Designing a minibinder against an RNA 2',3'-cyclic phosphodiesterase

How does a small helical protein grip a surface that mixes positive charge with greasy rings? That is the problem posed by this site on the RNA 2',3'-cyclic phosphodiesterase of a Nitrospirota bacterium, where arginines and lysines lie among phenylalanine, proline and tryptophan side chains. Every structure and binding verdict here comes from prediction, not measurement.

Target: MRCFIAMELPQAVRNRLRVLIERMKPLCSSVKWVGAENLHLTLKFLGEVRDESLPEVEKAVTEATASHPAIQLQALGLGVFPNPNWPKVVWAGLVEPEGGNKLQALQKGMEEALEPLGFNPEKRKFTPHLTIGRINARRGKPLPLERLMREVQARKMEDFGSFKAREIVLFKSDLKPSGAVHTVLSKNPLS

Starting binder: MLSKEELKELMLQKAKESGAKNGDEFIDEEFSYLMEALKDYSEQVQRDVLEAVEDYFEELGKQ

Structure prediction before any mutation:
């Protein structure tokens, strides 16, 4: 089964992002917007996990999660990947408003816990973000991205709410005709 | 989901079927630029961006 490790958002943050997405929809028809109930922070993509390996994966996630504290977070600002000249993903930022590296430490701890199980560690910089839309456009074709990109730029520092993250979720992902469907495999409290 | 190589091959096939001039060249340039722009991003970000590319070619294939 295809699995990933993520953090969910509280309803208040989801609602603020839902309102934003509804405001942005008319600016560009080429964007496939993420439903507010599917908004999340991905910590690690696991890919295909064999059913017989799932108990070991769940145990590793639970133990890694339990050794890290609850984390104060803020959904802050809009941006794009890979860059503003060729945007493919629209995201909301995620930061620790009081400073610190608790989120980075949690992500690193997760990588280390899963490596012995055969999941290669990510060596590149972890970039916390909330994907809110994906732009279906090719480079070089005229497309009205200017209104969308002005809105993204105007909201580089917009606050979408603060919350305390208290658990990490192991998800199963299934691709269906209606889009990806996520099923909770385990919920793992932070300390 | 399709691998990066499978997705590139699908893009080339769709460009040929559409009769686009320089379709091969456009697709090679698109992937080269994208891969360079993503090289320092994590796999999680790379996968997120590639999902947008896959959605684009699925929509193109319906036309």
């Amino acid at each position: 089964m295809r699995c990933f490790i993520a953090m969910e958002l509280p309803q208040a943050v989801r609602n603020r992002l839902r309102v934003l997405i509804e405001r942005m929809k008319p600016l560009c028809s080429s964007v496939k917007w993420v439903g507010a109930e599917n908004l999340h922070l991905t910590l690690k993509f696991l890919g295909e996990v064999r059913d017989e390996s799932l108990p070991e994966v769940e145990k590793a996630v639970t133990e890694a999660t339990a050794s890290h504290p609850a984390i104060q977070l803020q959904a802050l600002g809009l941006g794009v990947f890979p860059n503003p000249n060729w945007p493919k993903v629209v995201w909301a930022g995620l930061v620790e408003p009081e400073g610190g590296n608790k989120l980075q430490a949690l992500q690193k701890g997760m990588e280390e816990a899963l490596e012995p199980l055969g999941f290669n560690p990510e060596k590149r910089k972890f970039t916390p973000h909330l994907t809110i839309g994906r732009i279906n456009a090719r480079r070089g074709k005229p497309l009205p991205l200017e209104r969308l990109m002005r809105e993204v730029q105007a909201r580089k520092m917009e606050d979408f709410g603060s919350f305390k993250a208290r658990e990490i979720v192991l998800f199963k992902s299934d691709l269906k005709p209606s889009g990806a469907v996520h099923t909770v495999l385990s919920k793992n409290p932070l300390s | 989901m399709l691998s990066k190589e499978e997705l590139k091959e699908l893009m080339l096939q769709k460009a040929k079927e559409s009769g686009a001039k320089n379709g091969d060249e456009f697709i090679d340039e698109e992937f080269s630029y994208l891969m360079e722009a993503l090289k320092d991003y994590s796999e999680q970000v790379q996968r997120d961006v590639l999902e947008a590319v896959e959605d684009y070619f699925e929509e193109l294939g319906k036309q």

The binder meets the site through its second and third helices and the loop between them. It has 63 residues, so higher numbers always belong to the target; lower numbers are the binder's unless marked otherwise. Each mutant is made from, and compared with, the incumbent, the best design so far.

1. Q: Does E43L/R47F/A52S improve predicted affinity? A: No, predicted affinity drops. All three lie in helix 3. L43 and F47 remove like-charge pairings with the target's E122 and R2, and F47 still rests on the target's F45. S52 adds a hydrogen bond to the I135 backbone. These changes look helpful, and although K14 now approaches the target's R2, the contacts do not clearly explain the loss.

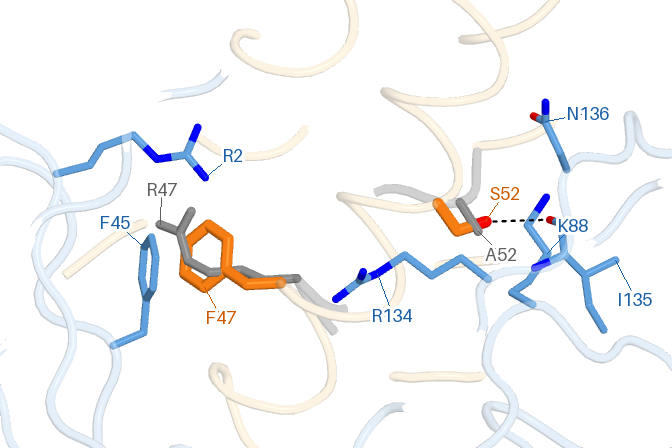
A52S and R47F near the target's R2, F45, K88, R134 and I135, with old side chains gray, new ones orange and target residues blue. Dashes in these pictures mark polar contacts in a single prediction; a bond that most other predictions lack is treated as absent in the text.

2. Q: Would leaving Y41W off the panel mean missing a better binder? A: No, it is predicted to bind about the same. In the loop, tryptophan keeps tyrosine's contact with F81 and its hydrogen bonds to the P82 backbone and R124, but packs against T127 instead of P82. L38 also loses P82. The larger ring seems to trade contacts without net benefit.

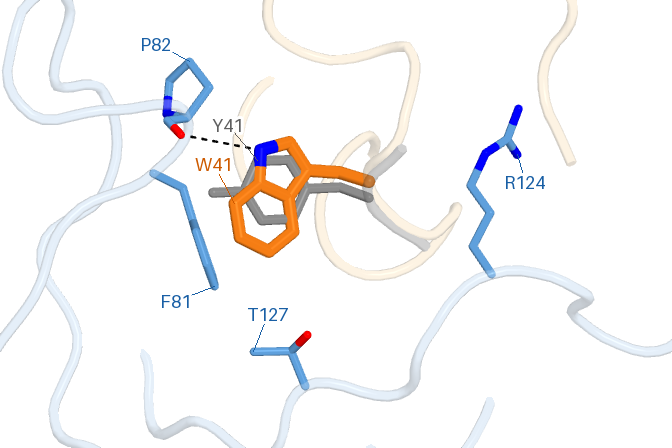
Y41W with the target's F81, P82, R124 and T127.

3. Q: Good or bad for predicted binding: D48W? A: Bad. From helix 3, D48 hydrogen-bonds to H129 and T131, forms a salt bridge with R134 and lies against V89. The model cannot place the tryptophan reliably, so its contacts are unknown. A bulky ring probably suits this polar spot on the target's strands poorly.

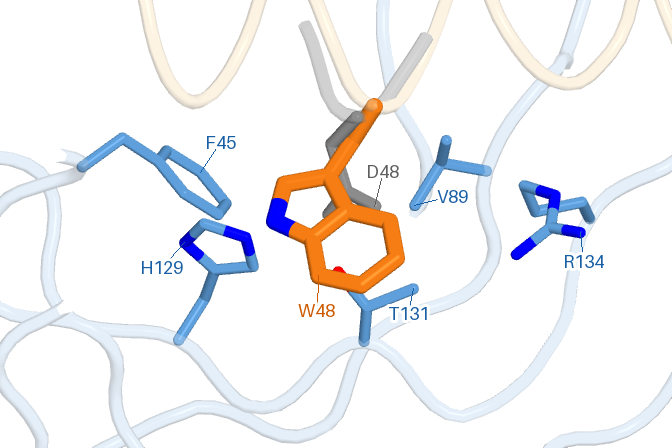
D48W with the target's V89, H129, T131 and R134.

4. Q: With E30Y/E59S, does the binder become less sticky toward the target? A: No, it is modelled as about equally sticky. In helix 2, Y30 stays against W86, exchanges a salt bridge with K88 for a hydrogen bond, and loses R139. That hydrogen bond may partly make up for the missing charge. Position 59, in helix 3, only grazes N136 with either side chain.

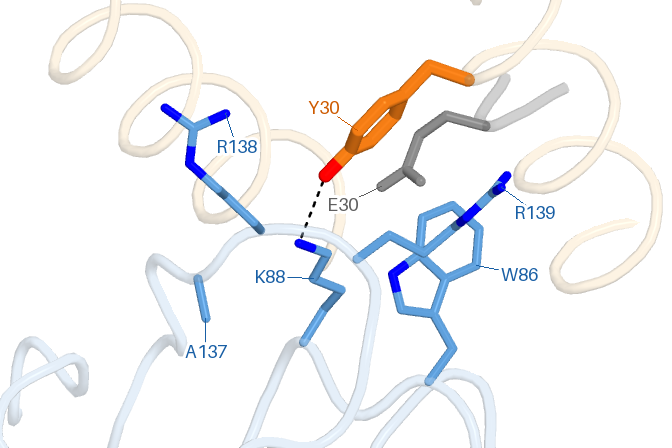
E30Y with the target's W86, K88, R138 and R139.

5. Q: Would A37L be a gain or a loss for binding? A: A predicted gain, and this mutant becomes the incumbent. Alanine in helix 2 reaches only P82, whereas leucine spans P82 and W86. L34 also picks up P82, and E30 switches its salt bridge from K88 to R138. The longer hydrocarbon side chain probably helps by covering more of these two nonpolar rings.

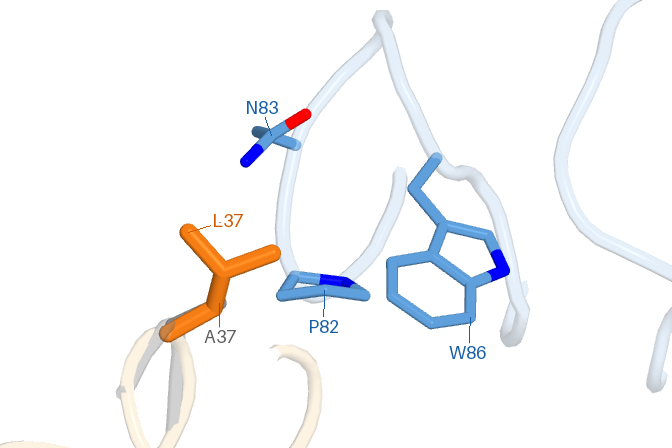
A37L with the target's P82, N83 and W86.

6. Q: Up, down or flat: how does Y33E/Y41M affect predicted binding? A: Up, and both replacements join A37L in the incumbent. In helix 2, E33 keeps the contact with W86 and turns simple packing against R139 into a salt bridge. M41 stays on P82 and gains a backbone hydrogen bond to R124, but gives up F81 and the bond to P82's backbone. The charge pairing is a plausible contributor, though neither replacement is tested alone.

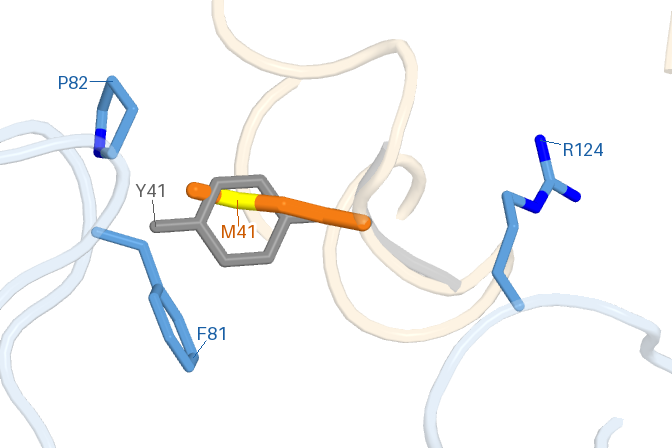
Y41M with the target's F81, P82 and R124.

7. Q: Can you tell me whether V45S/R47L improves affinity? A: No, predicted affinity drops sharply. Both helix 3 positions keep their partners, with S45 against F81 and L47 against the target's F45. Serine offers a phenyl ring less nonpolar surface than valine does, which may be costly, but the loss cannot be divided between the two replacements.

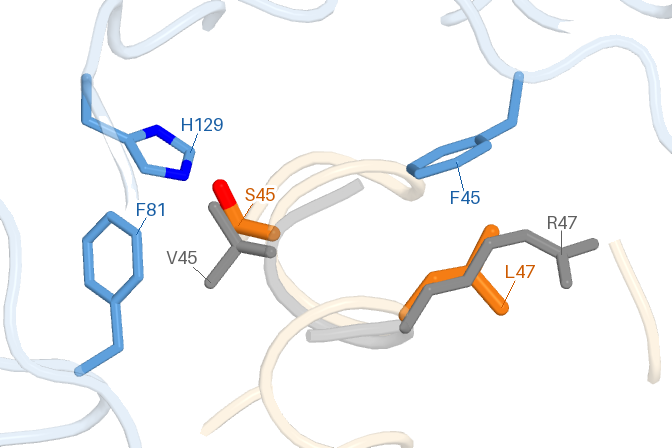
V45S and R47L with the target's F45, F81 and H129.

8. Q: If E25Y/L37A were dropped from the panel, would a better binder be missed? A: No, predicted binding declines steeply. Shortening residue 37 keeps P82 but surrenders W86. Earlier in helix 2, E25 only brushes R138, and Y25 finds no lasting partner; E29 also loses its salt bridge to R138. Thinner packing and weaker charge pairing may both contribute.

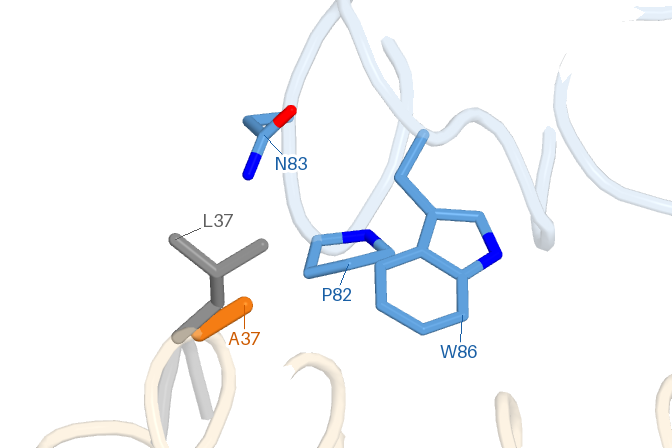
L37A with the target's P82, N83 and W86.

9. Q: Is G23P/E33Y/M41Y good or bad for binding? A: Neither, by prediction. Y33 packs against R139 without the salt bridge, while Y41 recovers F81 and the hydrogen bond to P82's backbone. E30 moves its salt bridge from R138 to R139, perhaps compensating. Residue 23, in helix 2, makes no steady contact in either form. Since restoring both tyrosines costs nothing evident here, the advantage of E33/M41 may depend on context.

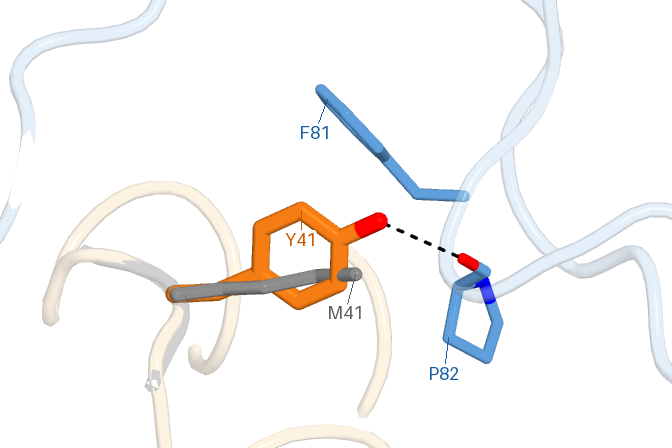
M41Y with the target's F81 and P82.

10. Q: Does E29D/R47M/D48E make the binder less sticky? A: No, its computed stickiness is about equal. The shorter D29 loses the salt bridge to R138, and M47 leaves the target's F45. E48 gives up packing on V89 and T131 and the salt bridge to R134, which D55 now pairs with. It keeps the hydrogen bonds to H129 and T131, suggesting that these matter more than the contacts it sheds.

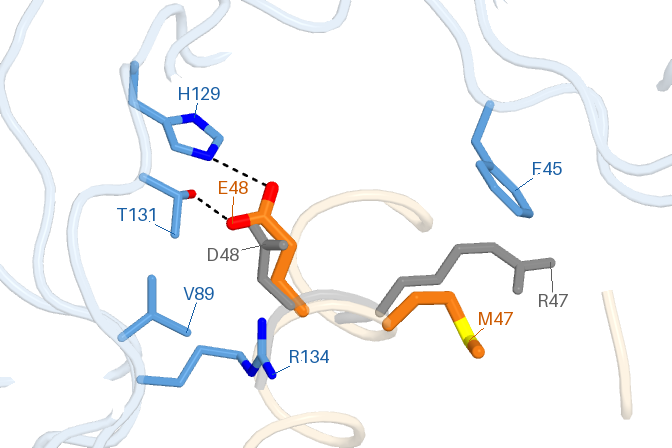
D48E and R47M with the target's F45, V89, H129, T131 and R134.

11. Q: Gain or loss for binding: E30W? A: A predicted loss. Tryptophan still lies against W86 but cannot form glutamate's salt bridge with R138. E29 loses its bridge too, and L34 slips off P82. Unlike the tyrosine in mutant 4, this ring makes no hydrogen bond to K88, so the lost charge may go uncompensated.

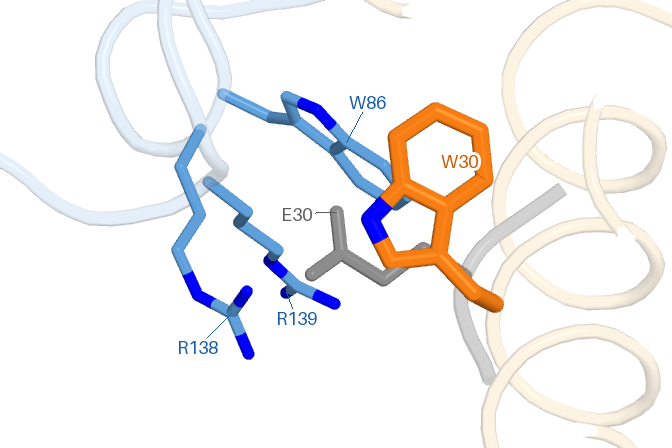
E30W with the target's W86, R138 and R139.

12. Q: Does E30K send predicted binding up, down or leave it flat? A: Down, by a large margin. Lysine hardly reaches W86, and the salt bridges from positions 29 and 30 to R138 both vanish. L34 loses P82 and Y56 loses A137. Placing a positive charge near R138 and R139 probably turns attraction into repulsion, which would explain a steeper fall than with neutral tryptophan.

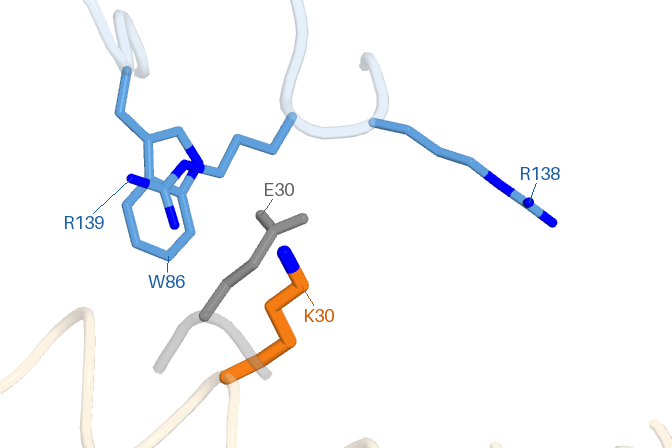
E30K with the target's W86, R138 and R139.

13. Q: Is affinity improved by L37A/R47Y/E51I? A: No, it is computed to drop. This time A37 touches both P82 and W86, though with a smaller side chain, and Y47 stays on the target's F45. In helix 3, I51 still packs against R134 but cannot form glutamate's salt bridge. That is the clearest contact lost, although any of the three replacements could contribute.

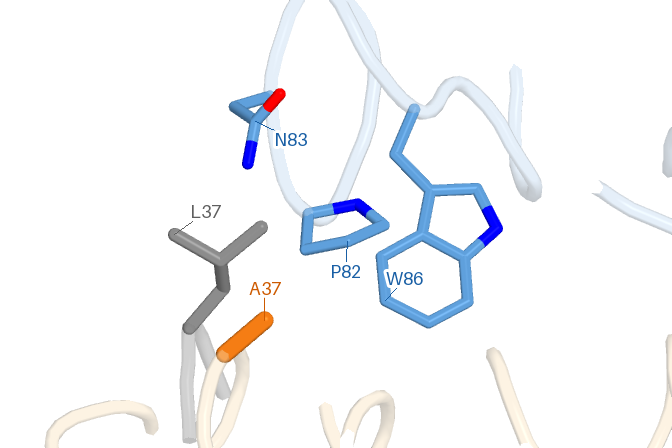
L37A with the target's P82, N83 and W86.

14. Q: Would skipping L38E mean overlooking a better binder? A: No, predicted binding declines greatly. L38, at the end of helix 2, rests on P82, and the glutamate has no dependable modelled position. A likely reason is that a carboxylate is costly to strip of water and gains little from a proline ring, however positive the wider site is.

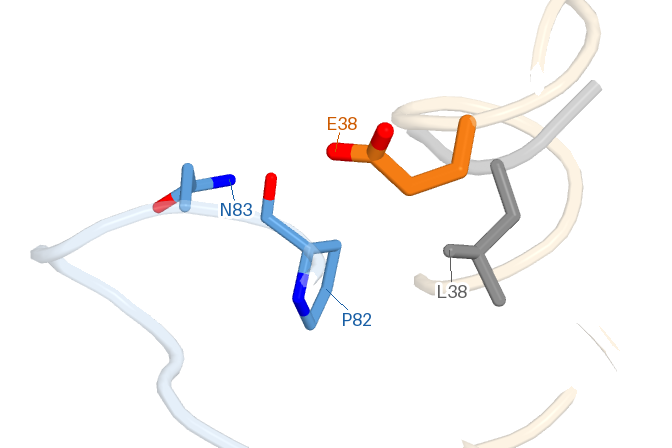
L38E with the target's P82 and N83.

15. Q: Good or bad for binding: E25K/E30D/Y56L? A: Good, as predicted by the model, and all three enter the incumbent. D30 keeps W86 and pairs with R139 instead of R138. In helix 3, L56 covers N136, A137 and R138 just as tyrosine does. K25 has no stable target contact, and E29 loses its bridge to R138. The contacts do not single out a cause.

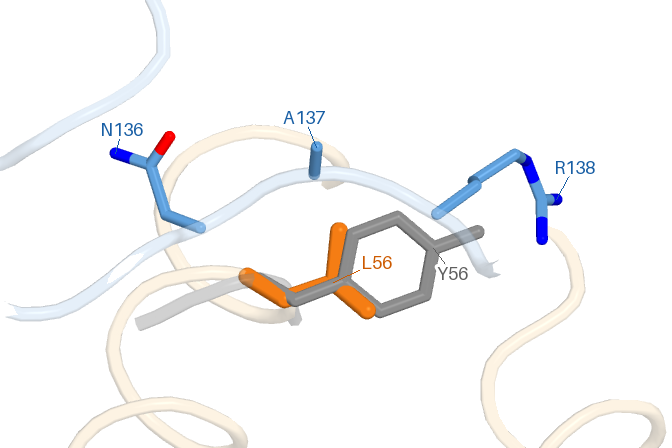
Y56L with the target's N136, A137 and R138.

16. Q: With S42D/V49A/L56Y, is the binder less sticky toward the target? A: Yes, it is predicted to be less sticky. In the loop, D42 gains F126 and a hydrogen bond to the T127 backbone, but sets an acid beside E122. In helix 3, V49 packs against F81 and K88, whereas A49 merely skims K88 and V89. Y56 keeps leucine's partners, and D30 switches to R138. Lost packing at 49 is one plausible cause, though it is not isolated.

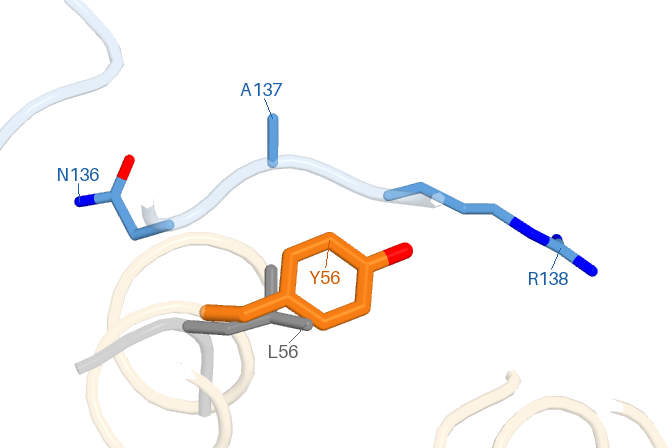
L56Y with the target's N136, A137 and R138.

17. Q: Would L37A/D48Q/G61A be a gain or a loss? A: Neither, according to the prediction. Neutral Q48 keeps both hydrogen bonds to H129 and T131, so charge seems dispensable there. A61, late in helix 3, makes no regular contact. A37 loses W86, while K39 gains a backbone hydrogen bond to R124. Either something offsets the smaller side chain at 37, or leucine matters less in this background.

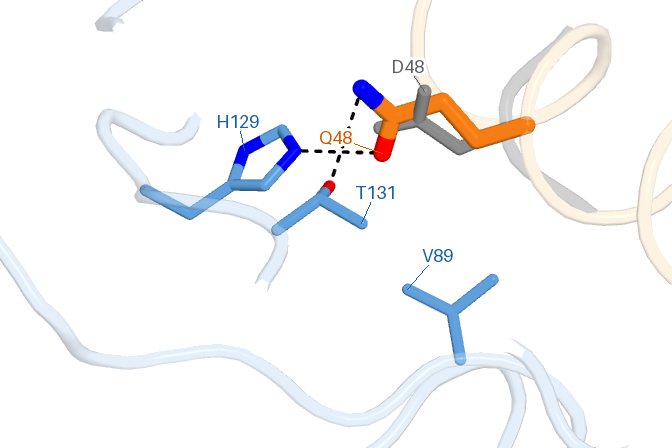
D48Q with the target's V89, H129 and T131.

18. Q: Up, down or flat for predicted binding: E43Y? A: Flat. At the start of helix 3, tyrosine removes the like-charge pairing with E122 and retains the backbone hydrogen bond to it, but adds no contact. The repulsion is probably minor, and a backbone bond does not need a particular side chain.

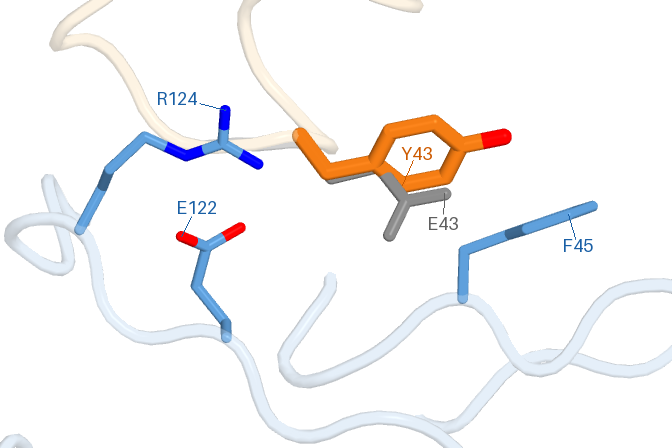
E43Y with the target's F45, E122 and R124.

The best design overall is mutant 15, carrying E25K/E30D/Y33E/A37L/Y41M/Y56L. It is predicted to bind far better than the start, with a confidently modelled interface.

Final binder: MLSKEELKELMLQKAKESGAKNGDKFIDEDFSELMELLKDMSEQVQRDVLEAVEDLFEELGKQ

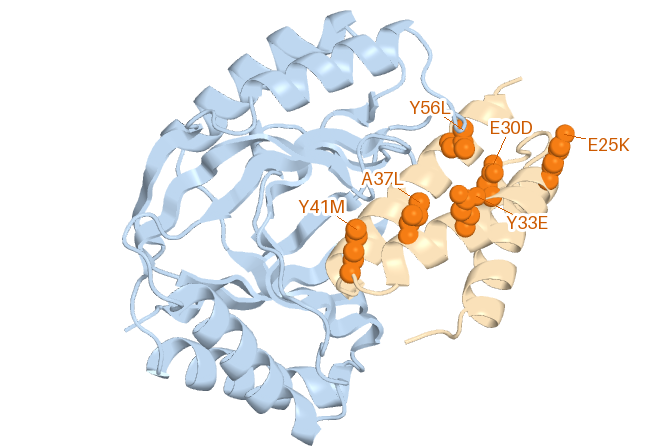
The whole final complex, with the target pale blue, the binder pale orange and side chains that differ from the start as orange spheres.

What does this target want? The predictions favor nonpolar side chains over P82 and W86, supplied by L34, L37 and L38. Leucine at 37 helps on its own, although one combination tolerates alanine. Nearby, V45 and V49 cover F81, and the mutants that shrink them fare worse, always alongside other replacements. Position 41 accepts methionine or an aromatic ring.

Toward R138 and R139, the predictions favor acids at 30 and 33, with tyrosine tolerated in some combinations, and leucine serves at 56 against N136 to R138. Position 48 appears to need a polar side chain that can hydrogen-bond to H129 and T131, such as aspartate, glutamate or glutamine. The salt bridges from E51 to R134 and from D55 to the target's K32 seem worth keeping, though neither is tested alone.

The predictions argue against lysine or tryptophan at 30, glutamate at 38 and tryptophan at 48, and no mutant that replaces E43 or R47 brings a gain. They favor matching each patch locally, with acids toward the arginines and hydrocarbon against the rings.